# Designing an antibody Fv against nuclear transport factor 2

The target is bovine nuclear transport factor 2, which carries Ran into the nucleus. The site comprises its N-terminal tail, the following helix, and neighboring strands and a loop.

Target sequence: MGDKPIWEQIGSSFIQHYYQLFDNDRTQLGAIYIDASCLTWEGQQFQGKAAIVEKLSSLPFQKIQHSITAQDHQPTPDSCIISMVVGQLKADEDPIMGFHQMFLLKNINDAWVCTNDMFRLALHNFG

Starting Fv: VH: QITLKESGPTLVKPTQTLTLTCSFSGFSLSTSSLGVGWIRQPPGKALEWLALIFSDGEKSHTTSLKTRLTISKDTSKNQVVLTMTNMDPVDTATYYCARLRLLSDKHGGIFDIWGQGTTVTVSS VL: ELVLTQPPSVSAAPGQKVTISCSGSSSKYTNFVVSWYQQLPGTAPKLLIYDDNKRPSGIPDRFSGSKSGTSATLGITGLQTGDEADYYCGTFLILAMRFVFGGGTELTVL

Numbering is sequential along each chain, rather than following an antibody scheme. Every structure and outcome here is a model's prediction, with no experimental measurement behind it. Each mutant is made from the template, the best design so far, and compared with it. Changes carry forward only when a mutant becomes the template.

## The heavy-chain loops at the target's tail and helix

Q: Do heavy-chain S60H in CDR-H2 and S104Y in CDR-H3 improve complementarity with the target?

A: No, predicted binding worsens greatly. Heavy-chain S60 has no lasting target contact, and S104 only grazes target K4 and Q9. The mutant cannot be placed reliably, so contacts cannot show which larger side chain is responsible.

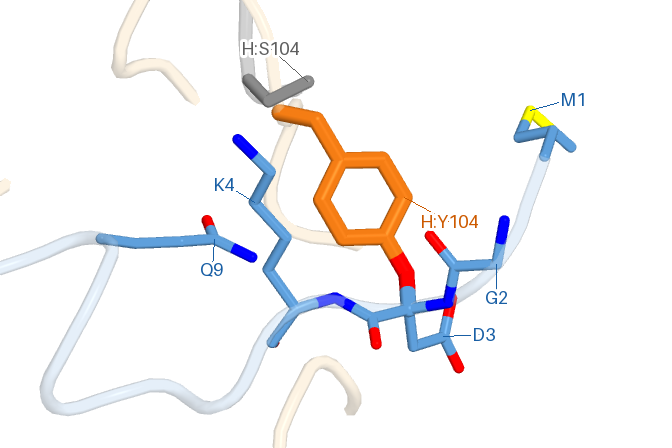
Heavy-chain S104Y, with the old side chain gray, the new one orange, and target residues including K4 and Q9 blue. In every panel, a dashed line is a polar contact in that particular model; the text follows the consensus of the predictions, so the two can differ.

Q: How does a mutant with heavy-chain E58M in CDR-H2 and L102V, H107Y and I110F in CDR-H3 fare against the template?

A: It fares better in the prediction and becomes the template. Where E58 only skims the target, M58 packs against target W7, I81 and W112, a hydrophobic patch that plausibly prefers methionine to a charged carboxylate. Heavy-chain Y107 trades histidine's hydrogen bond with target Q16 for one with S12 and adds packing on Q9. Heavy-chain V102 loses target I6 but gains a backbone hydrogen bond to Q9, while F110 makes no stable contact. No single change can be credited.

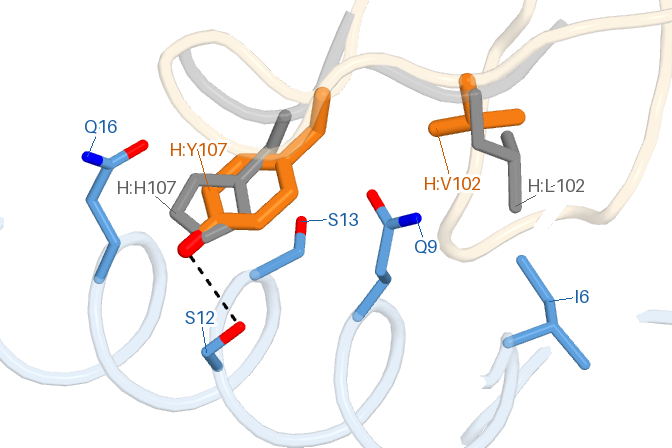
Heavy-chain H107Y and L102V beside target I6, Q9, S12, S13 and Q16.

Q: With heavy-chain S32A in CDR-H1, plus M58L, V102L and Y107F, does the binder become more or less sticky?

A: Far less sticky, as modelled. Of methionine's three target partners, heavy-chain L58 keeps only W112, and F107 lacks the hydroxyl to bond with target S12. Heavy-chain A32 exchanges a hydrogen bond with target D3 for a backbone one with I6, and L102 regains I6. The losses at 58 and 107 may explain the drop, although both changes look conservative.

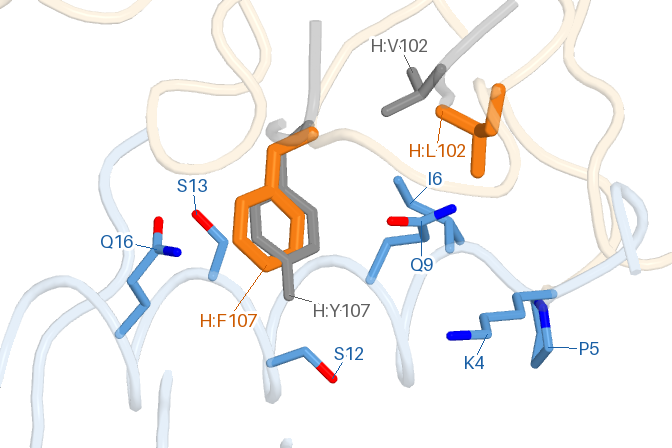
Heavy-chain Y107F and V102L with target residues including I6, Q9, S12 and S13.

Q: Is it true that heavy-chain R101P and G108S, both in CDR-H3, leave binding unaffected?

A: No, predicted binding rises, and this mutant becomes the template. The salt bridge from R101 to target D3 gives way to proline packing against target M1, while heavy-chain S33 and S104 gain hydrogen bonds with D3. Position 108 has no steady contact before or after. Both changes restrict backbone freedom, so they may help by stabilizing the loop.

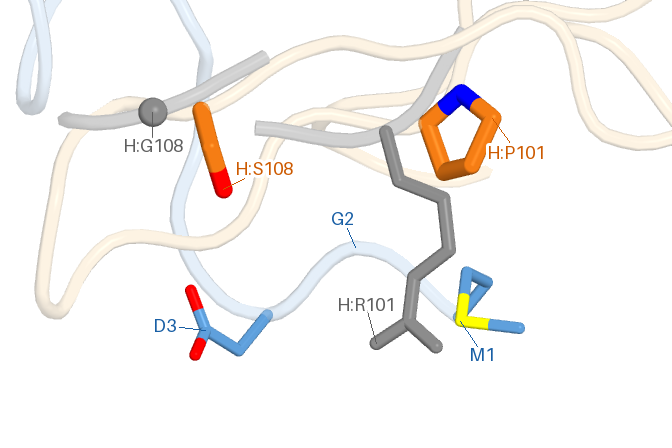
Heavy-chain R101P and G108S with target M1, G2 and D3.

Q: Do heavy-chain V36P in CDR-H1, V102P and Y107D, with light-chain K28S in CDR-L1, improve the fit?

A: No, computed binding worsens sharply. The pose shifts, and heavy-chain P102 leaves target I6 and Q9 for D3. Proline has no amide hydrogen, which may explain the lost backbone bond to Q9. Heavy-chain D107 still bonds to target S12 but loses the ring's packing. Heavy-chain P36 and light-chain S28 make little or no contact.

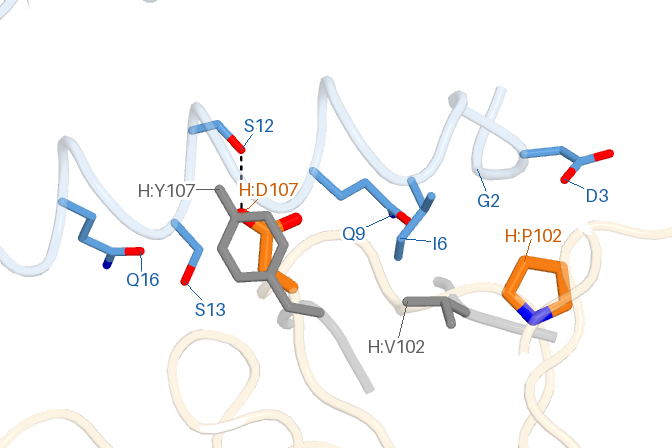
Heavy-chain Y107D and V102P with target residues including D3, I6, Q9 and S12.

Q: How does the mutant with heavy-chain G35A in CDR-H1 and D105T in CDR-H3 compare with the template?

A: It is predicted to fare about equally, so the template stays. Neither position engages the target before or after. Elsewhere, heavy-chain S33 gains contacts with target K4, P5 and Q9, while heavy-chain S32, D56 and M58 lose some, perhaps an even trade.

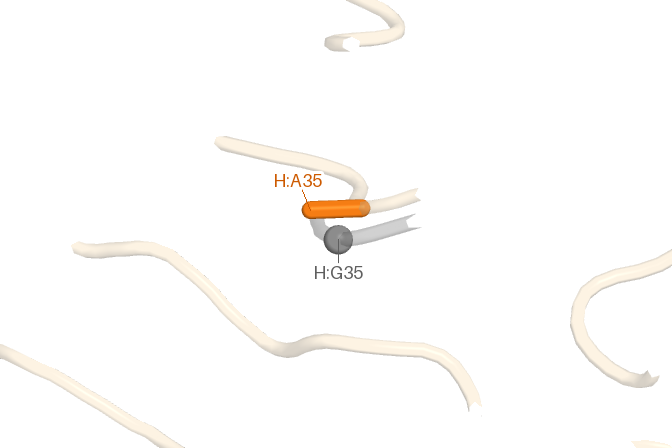
Heavy-chain G35A, with no target residue near enough to draw.

Q: What happens to stickiness with heavy-chain V36L, D105T, Y107N and F110L?

A: The binder is predicted to become less sticky. Heavy-chain N107 hydrogen-bonds to target Q9, S12 and S13 but no longer packs against S12. Heavy-chain L110 loses a faint touch on target M1, and positions 36 and 105 remain off the interface. Extra hydrogen bonds may not replace an aromatic ring, though the other changes could contribute.

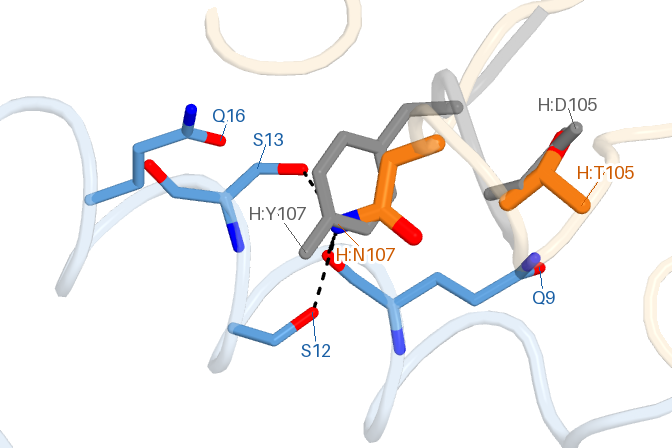
Heavy-chain Y107N and D105T with target Q9, S12, S13 and Q16.

## The light-chain loops and their heavy-chain neighbors

Q: Would heavy-chain G35A with light-chain V33T in CDR-L1 leave binding unaffected?

A: No, modelled binding rises slightly, and this mutant becomes the template. Neither position holds the target before or after. Light-chain N31 regains a hydrogen bond to target Q20, while heavy-chain S32, D56 and M58 lose contacts, as in the earlier G35A mutant. The effect seems indirect, and the contacts do not clearly explain it.

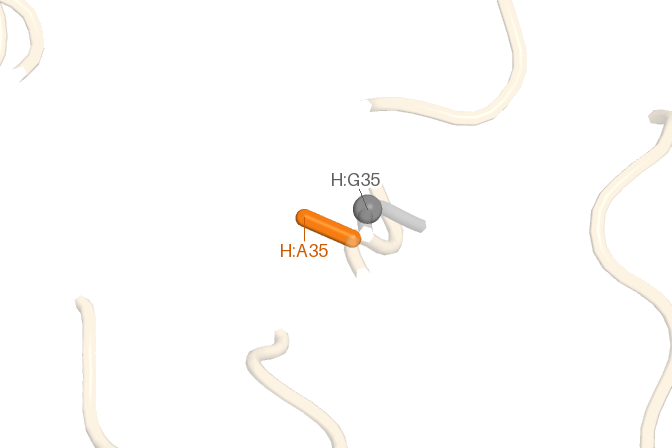
Heavy-chain G35A, with the target too distant to appear.

Q: Do light-chain N31F in CDR-L1 and M97S in CDR-L3 improve complementarity?

A: No, expected binding is far worse. Light-chain F31 loses the hydrogen bond to target Q20 and only brushes Q16. Light-chain S97 gives up methionine's packing against target I10 for hydrogen bonds to target N107 and W112. A small polar group may cover this nonpolar surface poorly, but the two changes are not separated.

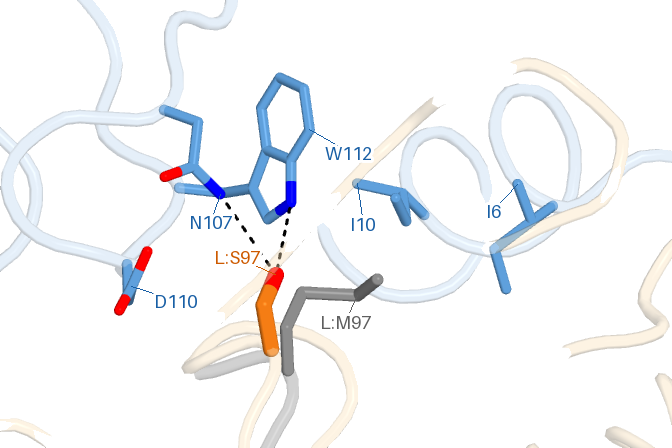
Light-chain M97S among target I6, I10, N107, D110 and W112.

Q: How do light-chain A96W and M97Y, both in CDR-L3, fare?

A: Far worse, by prediction. In the template, A96 lightly touches target D110 and A111, and M97 rests against target I10. The mutant has no dependable pose, so crowding by two adjacent aromatic side chains is only a possible explanation.

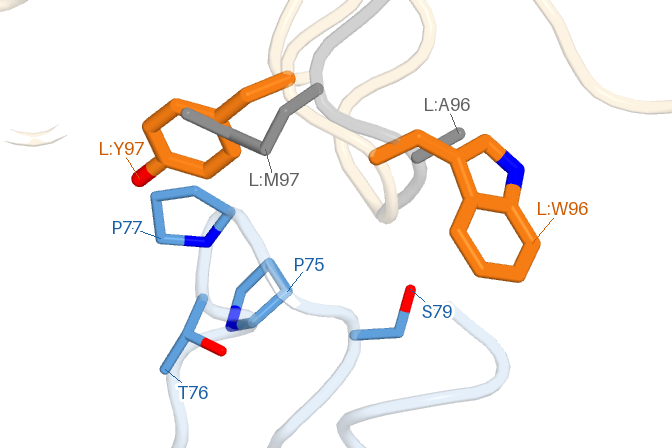
Light-chain M97Y and A96W, with the old binder overlaid on the new pose, near target P75, T76, P77 and S79.

Q: With heavy-chain M58V and light-chain R98H in CDR-L3, how sticky is the binder?

A: Much less sticky than the template, as computed. Heavy-chain M58 lies against target W7, I10 and W112, whereas V58 reaches only I6. Light-chain H98 turns a marginal contact with target D110 into packing and a hydrogen bond, but contacts elsewhere with target S12, H17 and Q20 are lost. Valine may be too short for the tryptophan patch.

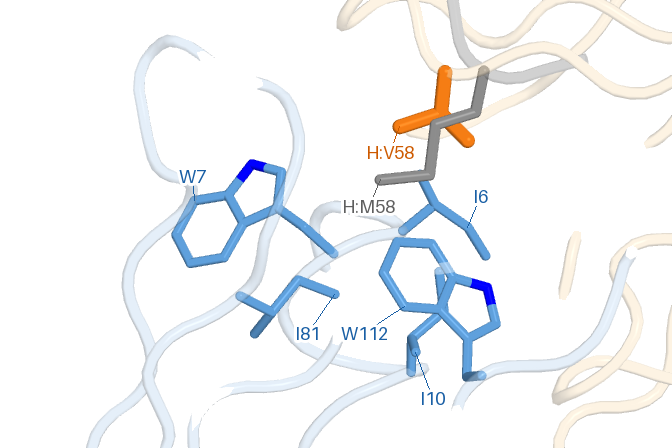
Heavy-chain M58V with target I6, W7, I10, I81 and W112.

## Both chains along the helix face

Q: Is it true that heavy-chain Y107N and light-chain N31P leave binding unaffected?

A: No, predicted binding drops. Heavy-chain N107 again keeps a hydrogen bond to target S12 while losing packing there. Light-chain P31 rests against target Q20 instead of hydrogen-bonding to it. Either loss could matter.

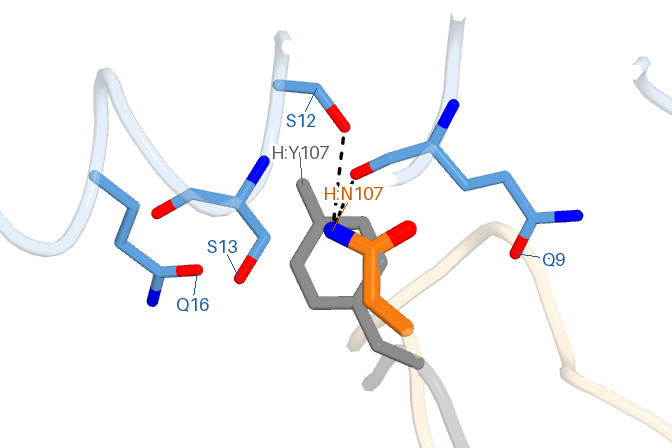
Heavy-chain Y107N facing target Q9, S12, S13 and Q16.

Q: Do heavy-chain L103R in CDR-H3 and light-chain N31M improve the interface?

A: No, modelled binding is essentially unchanged, and the template stays. Heavy-chain position 103 remains at the fringe, near target D3 and Q9. Light-chain M31 loses the bond to target Q20, while light-chain Y29 gains packing on target H17. That bond therefore seems dispensable, which points toward Y107N and M97S in the earlier mutants that changed N31, without proving either responsible.

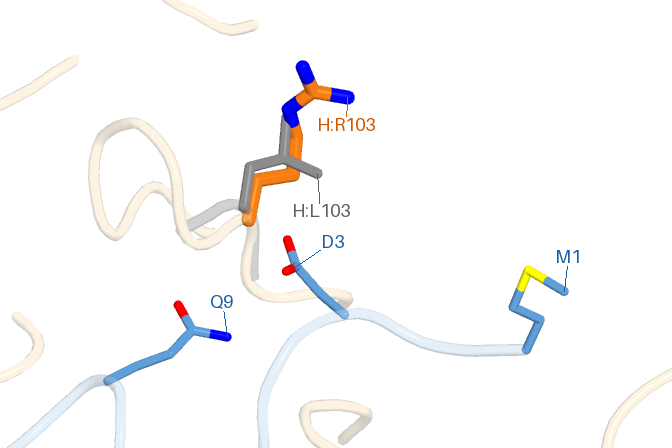
Heavy-chain L103R near target M1, D3 and Q9.

Q: How does heavy-chain Y107N fare alongside light-chain I94S, M97F and R98K in CDR-L3?

A: The mutant is predicted to fare far worse. In the template, light-chain I94 covers target I6, Q9 and I10, light-chain M97 meets I10, and heavy-chain Y107 lies along the helix. Light-chain R98 is peripheral. Disturbing so much packing may be the cause, but no reliable pose emerges to show new contacts.

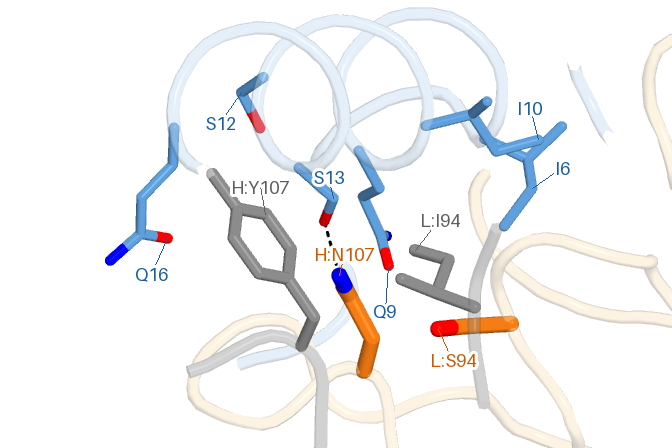
Heavy-chain Y107N and light-chain I94S with target residues including I6, Q9, I10 and S13.

Q: With heavy-chain M58Q and Y107D, does stickiness toward the target change?

A: Yes, the binder is expected to be far less sticky. Heavy-chain Q58 keeps target W112 but loses W7 and I10, and heavy-chain D107 retains only a hydrogen bond to target S13. Glutamine is about as long as methionine, suggesting that nonpolar character matters as well as reach, though the missing tyrosine may also account for the drop.

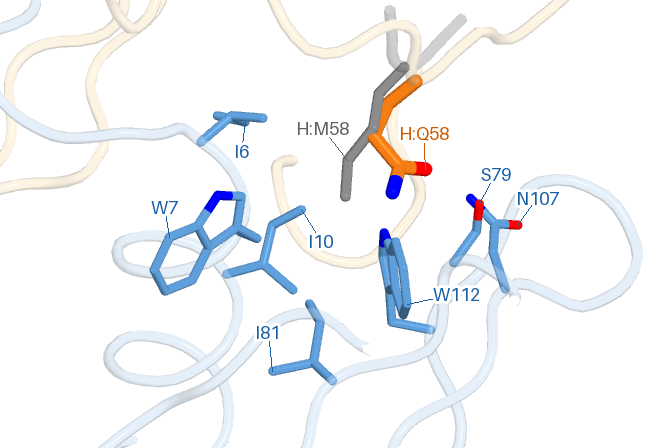
Heavy-chain M58Q with target residues including W7, I10 and W112.

## The whole interface

The best design carries heavy-chain G35A, E58M, R101P, L102V, H107Y, G108S and I110F, plus light-chain V33T. It is predicted to be far better than the start, and its interface is modelled with moderate confidence.

Final Fv: VH: QITLKESGPTLVKPTQTLTLTCSFSGFSLSTSSLAVGWIRQPPGKALEWLALIFSDGMKSHTTSLKTRLTISKDTSKNQVVLTMTNMDPVDTATYYCARLPVLSDKYSGFFDIWGQGTTVTVSS VL: ELVLTQPPSVSAAPGQKVTISCSGSSSKYTNFTVSWYQQLPGTAPKLLIYDDNKRPSGIPDRFSGSKSGTSATLGITGLQTGDEADYYCGTFLILAMRFVFGGGTELTVL

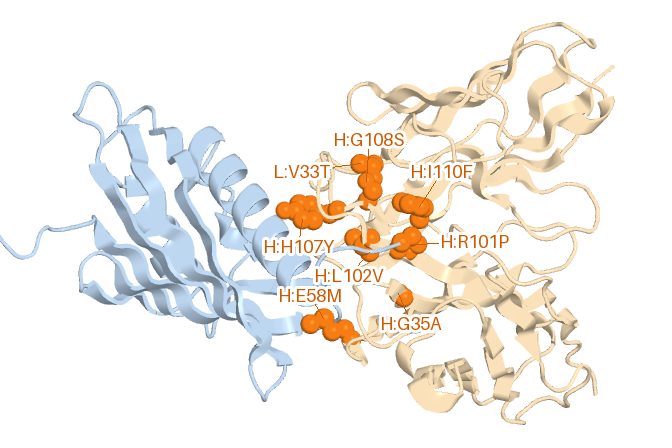
The final complex, with the target pale blue, the binder pale orange, and side chains that differ from the start as orange spheres.

The predictions favor a long, flexible, nonpolar side chain at heavy-chain 58, where methionine meets target W7, I10 and W112. At heavy-chain 107 they favor tyrosine, which combines packing and hydrogen bonds along target Q9, S12 and S13. Nonpolar heavy-chain F54 and V102 and light-chain I94, L95 and M97 cover the helix. Small polar heavy-chain S33 and S104 hold the tail alongside P101, and heavy-chain K66 pairs with target D110. Of these, S33, F54, K66 and L95 are never varied.

The predictions disfavor mutants with branched or polar residues at heavy-chain 58, replacements for tyrosine at heavy-chain 107, or serines and bulky aromatics at the CDR-L3 positions tried. Because every mutant combines changes, these preferences remain inferences, but they consistently argue against giving up packing just to add hydrogen bonds.